A site that mixes exposed hydrophobic side chains with charged ones asks two things of a binder: cover the greasy surface, and leave the charges either solvated or paired. The target here, a response regulator from Robiginitalea (possibly one domain of it), presents such a site, with methionine, phenylalanine and valines sitting among acidic and basic residues.

Target sequence: MISPAKPTQDNPPSPPRSILLVDDDEMSLFVNRVVVRRTFPDATVSQLLSAGDALEQLLDPGKTLPDLLIMDVNMPVMDAWDFMEALSGAERDLSGMKLYFLTAEVQPSDQARIEKYDLQDAMRVKPLSEAMLAEMVH

The starting design is a 66-residue minibinder: SDARQIILDALPDEQAEHFKASGVGLDEFSRKDLKKLRKYIKKKLYKNLTKTKRREIDYYFKKVLQ

Predicted complex (target, then binder):
Amino acid sequence: MISPAKPTQDNPPSPPRSILLVDDDEMSLFVNRVVVRRTFPDATVSQLLSAGDALEQLLDPGKTLPDLLIMDVNMPVMDAWDFMEALSGAERDLSGMKLYFLTAEVQPSDQARIEKYDLQDAMRVKPLSEAMLAEMVH
Amino acid sequence: SDARQIILDALPDEQAEHFKASGVGLDEFSRKDLKKLRKYIKKKLYKNLTKTKRREIDYYFKKVLQ
């Protein structure tokens, strides 16, 4: 089960070693790479321009999953909901990976889908910040 | 810097707001990302810039990537 990070008070989590950013907006990726690097200076940060490419990578058994995946909700061709539907059908074991979705705002029409995929704790409102990233790994 | 403000003024509003709100300075980009950013600006933003602003951007990247 993919589980978004929830605050815990037991042990501080280890920083993520690998982070994947998925966004079709290149300017957002330039900015967000800096924010991630500020927060987790030792992490390997990779990026993809589409949810389809992300899905292909995640479902490839020869590839290691990132510790943290941060995906924009609105992308052409395959959006966040299409992505979640494809993951659900594949039944891939994604334990160990944390998944978050960035959006400019949560639309009322999204609530049913958020509930369907149990994403209440995985949605974040842009912009990405150091505080938000720190929350994601707890 | 003058280059950062030129870029902000040339970006679509949503992207400009994101870049501004992030507080990210151009000096925080890696050398690899600065090269990619230069290509992005030439491809996407130069049509929105005057000749004077284009020259300022060109000079900035020449200086930082030499």
């Amino acid at each position: 089960m993919i589980s978004p990070a929830k605050p815990t008070q037991d042990n501080p989590p280890s920083p993520p070693r690998s982070i994947l950013l998925v966004d079709d907006d290149e300017m957002s990726l330039f900015v967000n790479r800096v924010v991630v690097r500020r927060t987790f200076p030792d992490a390997t940060v990779s990026q993809l321009l589409s949810a389809g490419d992300a899905l292909e990578q995640l479902l490839d058994p020869g590839k290691t999953l990132p510790d943290l995946l941060i995906m924009d909700v609105n992308m052409p061709v395959m959006d966040a909901w299409d992505f979640m539907e494809a993951l659900s059908g594949a039944e891939r074991d994604l334990s160990g990976m944390k998944l978050y979705f960035l959006t400019a705002e949560v639309q009322p029409s999204d609530q049913a889908r958020i509930e369907k995929y149990d994403l209440q704790d995985a949605m974040r409102v842009k912009p990405l910040s150091e505080a938000m990233l720190a929350e994601m790994v707890h | 810097s003058d280059a950062r403000q030129i870029i902000l003024d040339a970006l679509p509003d949503e992207q400009a707001e994101h870049f501004k709100a992030s507080g990210v300075g151009l000096d925080e980009f890696s050398r690899k990302d600065l090269k990619k950013l230069r290509k992005y600006i030439k491809k996407k933003l130069y049509k929105n810039l005057t000749k004077t602003k284009r020259r300022e951007i060109d000079y900035y990247f020449k200086k930082v990537l030499q």

All structures and changes in binding described here are computational predictions, with no measurement to confirm them.

In the starting model, the binder's second and third helices and the loop between them cover the target's Met27, Phe30, Val31 and Val34. Target Asp25, Ser28 and Asn32 provide hydrogen bonds, while Arg33 and Arg38 form salt bridges. Each variant is built on the running best and compared with it.

## Position 22

With S22R, the modelled interface deteriorates sharply. Ser22, in the binder's second helix, only grazes target Val31 and Arg38, and the arginine variant has no reliable docking arrangement. A long, positive side chain may be hard to fit so near a hydrophobic residue and another positive charge.

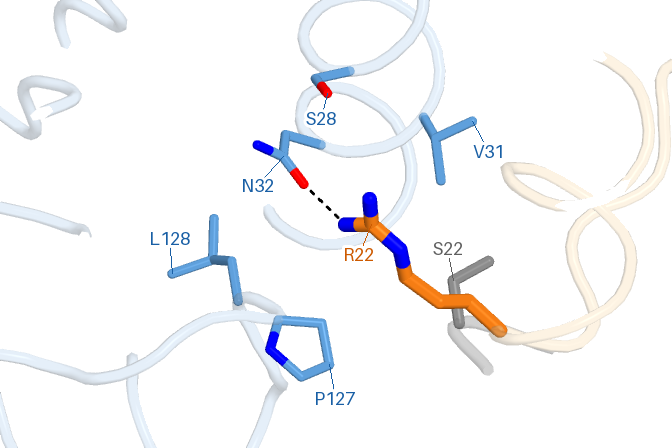
S22R near target Ser28, Val31, Asn32, Pro127 and Leu128, with the old side chain gray, the new one orange and the target's residues blue. Each close-up shows one of several predicted models, with close polar atoms joined by dashes; a bond that most other predictions lack is treated as absent in the text.

## Position 21

A21L leaves the modelled interface essentially unchanged. Alanine at this second-helix position brushes target Pro127, and leucine does no more. The extra hydrophobic bulk apparently finds little to cover, so the starting design stays.

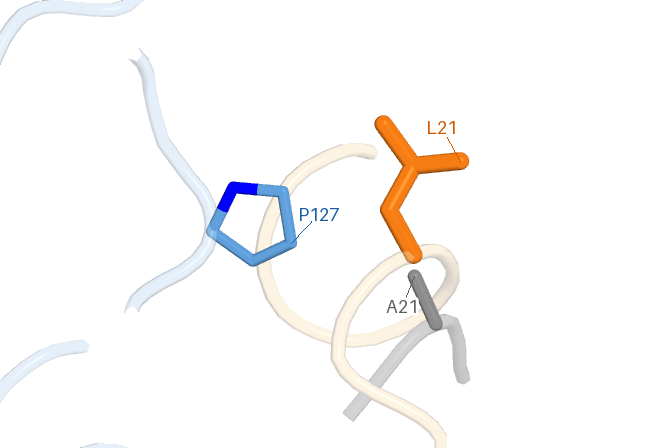
A21L beside target Pro127.

## Position 19

F19N makes the modelled interface deteriorate severely. The binder's Phe19 rests against target Met27 and Val31 from the second helix; with asparagine, the complex cannot be placed with confidence. A small amide probably fails to replace the ring's broad nonpolar surface.

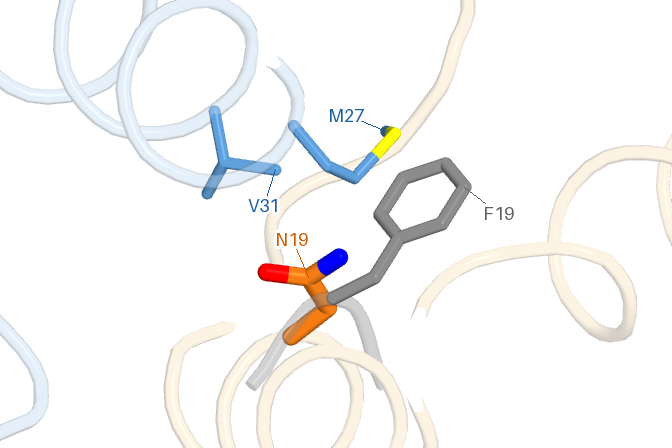
F19N with target Met27 and Val31, the variant overlaid on the earlier design's pose.

## Position 28

After E28D, the modelled interface holds about level. Glu28, in the binder's loop, touches target Val34 and forms a salt bridge with Arg38. The shorter aspartate keeps the bridge and leans on Arg38 instead of Val34, while binder His18 loses its hydrogen bond to target Asn32. Either acid seems adequate, and the mutation is not adopted here.

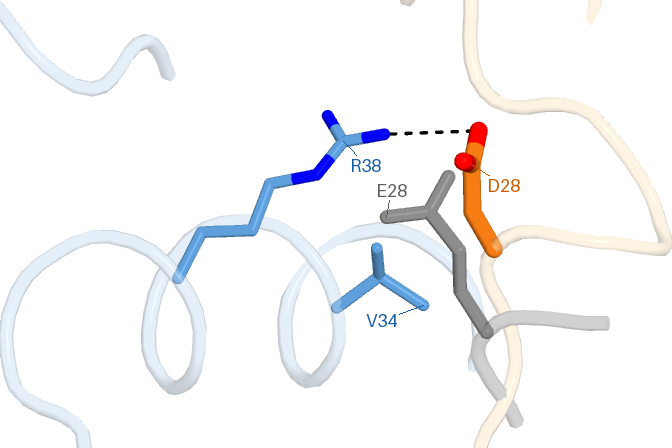
E28D with target Val34 and Arg38.

## Positions 11, 14, 37 and 40

The combination L11W/E14I/L37K/Y40W brings a large deterioration of the modelled interface. Binder Leu11, in a loop, and Leu37 and Tyr40, in the third helix, all lie against target Met27. The latter pair also cover Phe30, and Tyr40 reaches Glu26; binder Glu14 has no lasting contact. The variant yields no dependable pose. Lysine on a hydrophobic patch and crowding by tryptophans are both plausible causes, but they cannot be separated.

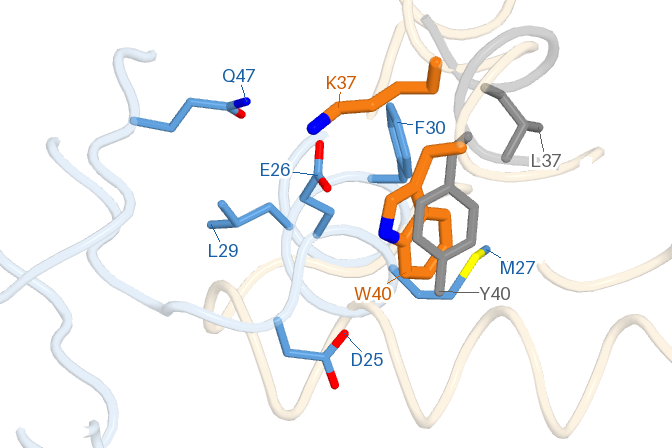
Y40W and L37K, overlaid on the earlier design's pose, with target Asp25, Glu26, Met27, Leu29, Phe30 and Gln47.

## Position 37

L37F improves the modelled interface and becomes the running best. The new phenylalanine in the binder's third helix meets the same target residues as leucine, Met27 and Phe30. The gain therefore probably lies in the quality of the fit: a flat ring offers more surface to a flexible methionine and an aromatic neighbour.

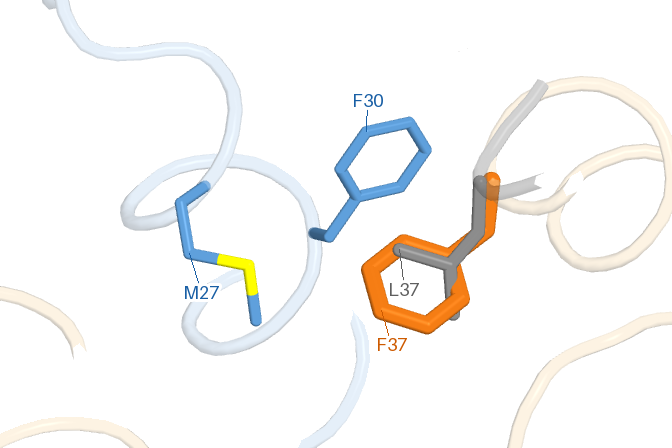
L37F against target Met27 and Phe30.

## Positions 15, 29, 36 and 40

Under Q15K/F29L/K36R/Y40F, the modelled interface deteriorates greatly. In the running best, binder Gln15 hydrogen-bonds to target Asp25 and touches Met27, while Phe29 covers target Phe30 and Val34 from the loop. Binder Lys36 and Tyr40 also lie against Phe30. Several substitutions look conservative, yet together they leave no credible pose, and the contacts do not identify a culprit.

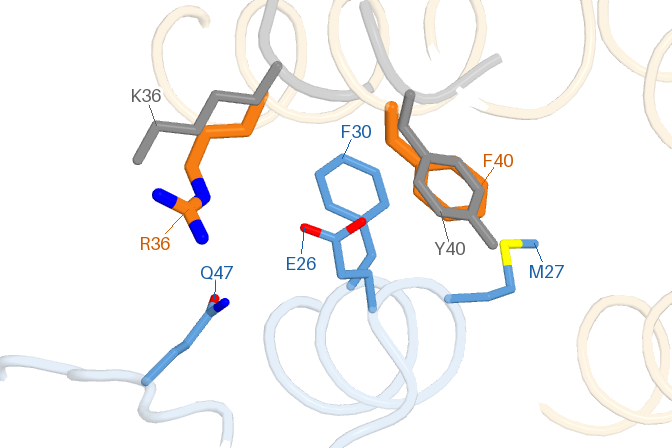
Y40F and K36R with target Glu26, Met27, Phe30 and Gln47.

## Positions 18, 24, 29 and 33

H18L/V24K/F29Q/D33W also causes a steep deterioration of the modelled interface. Binder His18 had hydrogen-bonded to target Ser28 and Asn32, Val24 and Phe29 had covered Val34, and Asp33 had paired with Arg33 and Arg37. No trustworthy arrangement remains. The set swaps polar for nonpolar and the reverse, which likely mismatches the surface in several places at once.

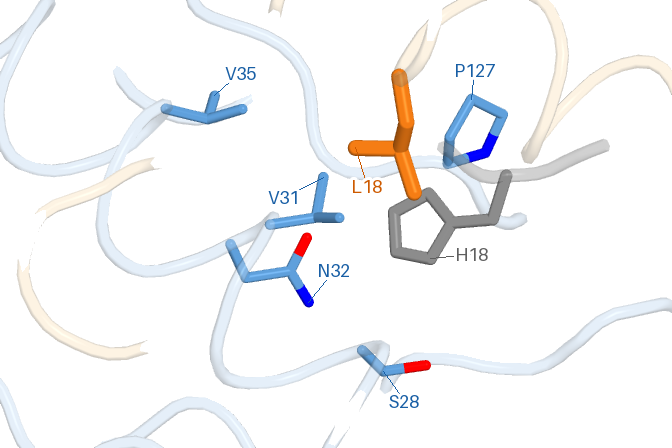
H18L, overlaid on the earlier design's pose, with target Ser28, Val31, Asn32, Val35 and Pro127.

## Positions 15, 28, 29 and 40

For Q15N/E28W/F29V/Y40V, the modelled interface deteriorates heavily. The mutations shorten the binder's partner for target Asp25, remove the acid facing Arg38 and shrink both Phe29 and Tyr40 where they cover target Phe30. Docking becomes uncertain. Lost hydrophobic coverage could be responsible, though no mutation is isolated.

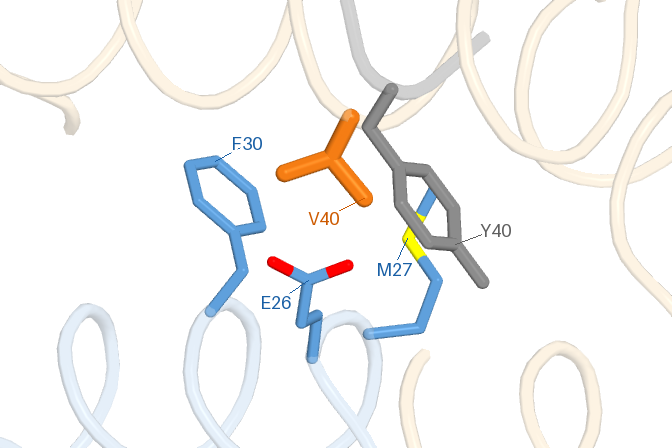
Y40V with target Glu26, Met27 and Phe30.

## Position 30

S30D makes no appreciable difference to the modelled interface. The binder's loop serine barely reaches target Arg37, whereas aspartate forms a salt bridge with it. Such a pair may repay little more than the cost of displacing water, and binder Asp33 already engages that arginine. The running best keeps serine.

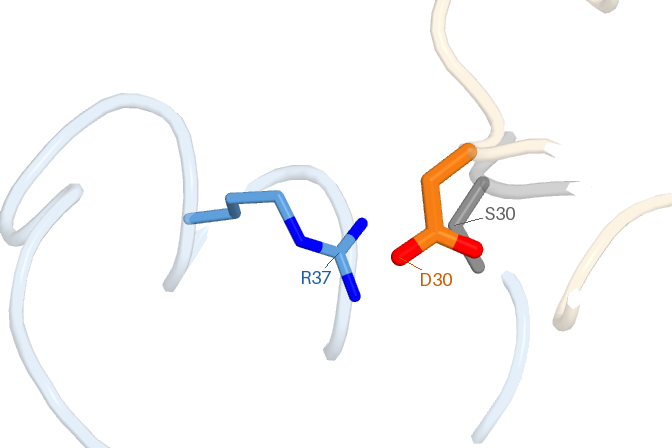
S30D beside target Arg37.

## Position 29

On making F29Y, the modelled interface deteriorates sharply. Tyrosine retains the binder phenylalanine's contacts with target Phe30 and Val34, and even adds a hydrogen bond to the Phe30 backbone. The contacts alone do not explain the loss. Perhaps the hydroxyl is costly to bury or nudges the ring out of a snug fit.

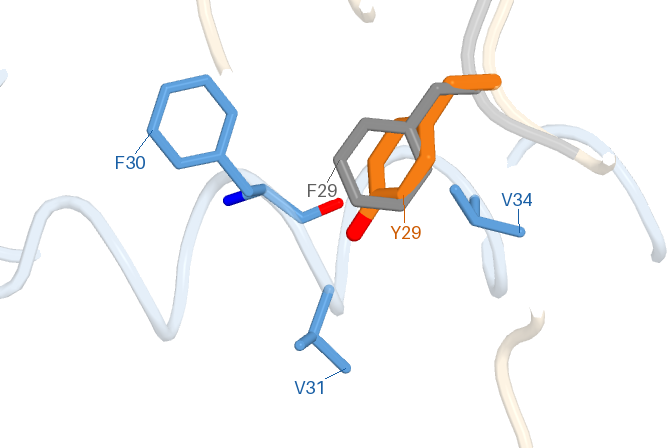
F29Y with target Phe30, Val31 and Val34.

## Positions 15, 28, 29 and 37

Q15R/E28S/F29W/F37W produces a major deterioration of the modelled interface. It replaces the binder's hydrogen-bond partner for target Asp25, drops the acid paired with Arg38 and enlarges the binder's phenylalanines on target Phe30. The complex has no well-defined pose. The indoles may crowd one another, but the polar changes could matter too.

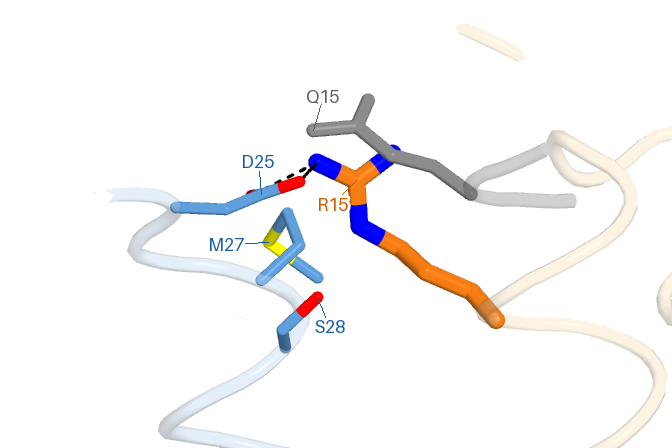
Q15R with target Asp25, Met27 and Ser28.

## Position 24

Given V24L, the modelled interface deteriorates by a wide margin. Valine in the binder's loop touches target Val34, and leucine reaches Val31 as well. However, binder Gly23 loses its backbone hydrogen bond to target Arg38, and Glu28 loses contact with Val34. The longer side chain may push the loop out of position.

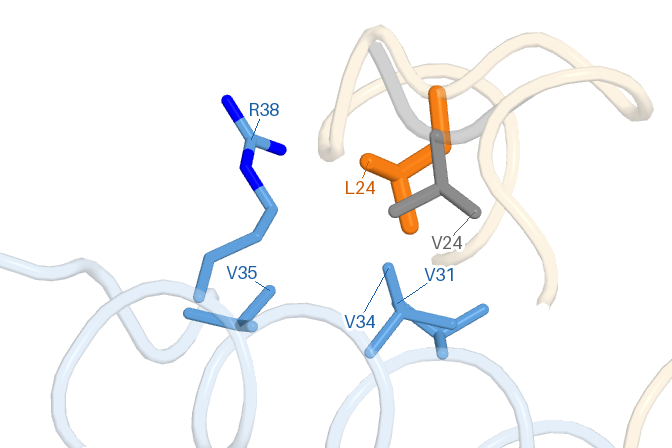
V24L with target Val31, Val34, Val35 and Arg38.

## Positions 18, 28, 30 and 41

With H18Y/E28D/S30D/I41V, the modelled interface improves, and all four mutations enter the running best. Binder Tyr18 keeps histidine's packing on target Ser28 and Val31 and its hydrogen bond to Asn32. It gives up the hydrogen bond to Ser28, but gains one to the Leu128 backbone and lies against Asn32, Lys126 and Pro127.

Binder Asp28 and Asp30 pair with target Arg38 and Arg37 respectively; position 41 has no persistent target contact before or after. Elsewhere, binder Val24 gains target Val31, while Gly23 loses its bond to Arg38, Asp33 its bridge to Arg37 and Tyr40 its contact with Met27.

Tyrosine's longer reach is an appealing explanation, since each aspartate was neutral alone. Still, neither H18Y nor I41V is tested separately, so the credit belongs to the set.

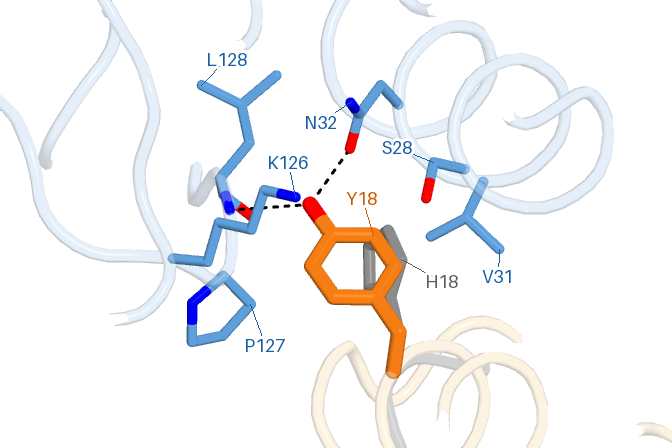
H18Y with target Ser28, Val31, Asn32, Lys126, Pro127 and Leu128.

## Position 37 with lysine

F37K leads the modelled interface to deteriorate drastically. The binder's ring had covered target Met27 and Phe30, and with lysine no convincing pose emerges. A charged tip probably suits this nonpolar spot poorly, which also fits the earlier combination containing L37K.

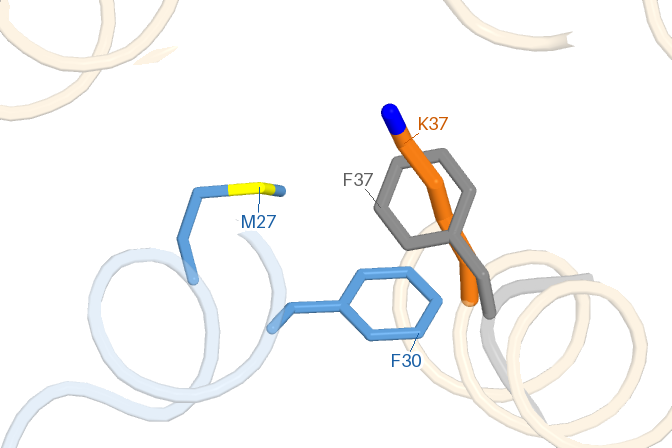
F37K with target Met27 and Phe30.

## Position 29 with tryptophan

The F29W variant shows a clear deterioration of the modelled interface. Tryptophan still contacts target Phe30 and Val34, but binder Val24 loses touch with target Val31. The larger ring may disturb the surrounding loop. Together with the tyrosine result, this suggests a space closely matched to phenylalanine.

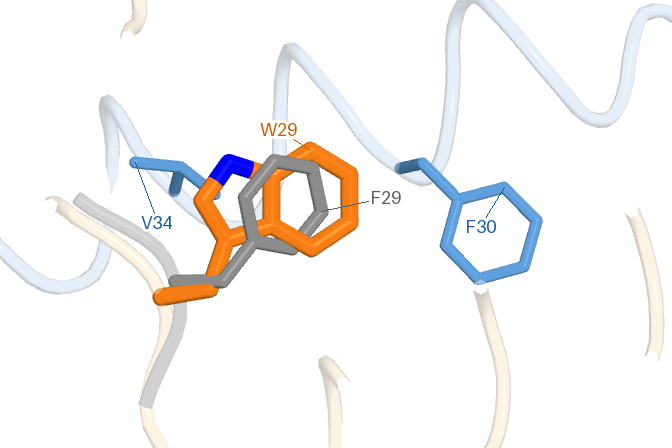
F29W against target Phe30 and Val34.

## Position 44

K44N leaves the modelled interface much as it was. Lys44, in the binder's third helix, makes only glancing contact with target Glu26, and asparagine makes no steady contact. The opposite charges apparently contribute little, and lysine stays.

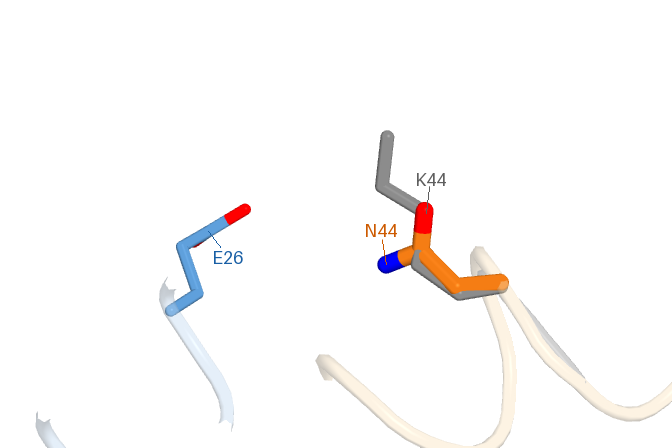
K44N near target Glu26.

## The resulting design

The best design overall carries H18Y/E28D/S30D/L37F/I41V. Its modelled interface is confidently placed and greatly improved over the start.

Final sequence: SDARQIILDALPDEQAEYFKASGVGLDDFDRKDLKKFRKYVKKKLYKNLTKTKRREIDYYFKKVLQ

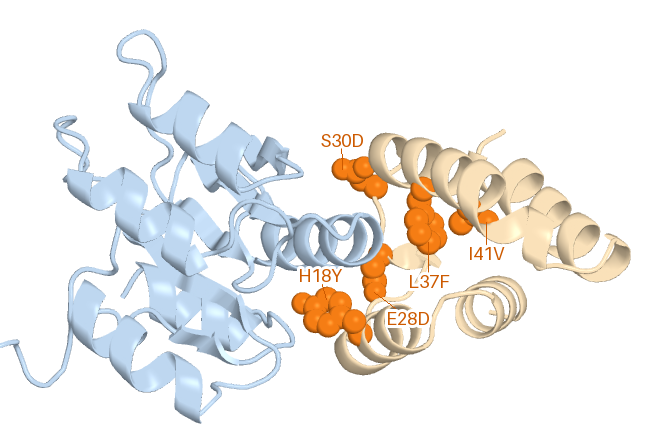
The whole final complex, with the target pale blue, the binder pale orange and side chains that differ from the start as orange spheres.

## What this target wants

The predictions favor closely fitted hydrophobic coverage of target Met27, Phe30, Val31 and Val34. That means phenylalanine at binder positions 19, 29 and 37, and a compact valine at 24. Binder Leu11, Lys36 and Tyr40 complete the coverage, although they are changed only in combinations and their individual requirements remain open.

Around this patch, the favored design uses Gln15 to hydrogen-bond with target Asp25, and Tyr18 to span from Asn32 to the Leu128 backbone. Acids at binder positions 28, 30 and 33 face the target's arginines, though adding the bridge at 30 brings no predicted gain alone.

The predictions disfavor asparagine at binder position 19, lysine at 37, arginine at 22, leucine at 24, and tyrosine or tryptophan at 29. The substitutions tried at 21 and 44 matter little. On this surface, matching size and polarity appears to count for more than adding another contact.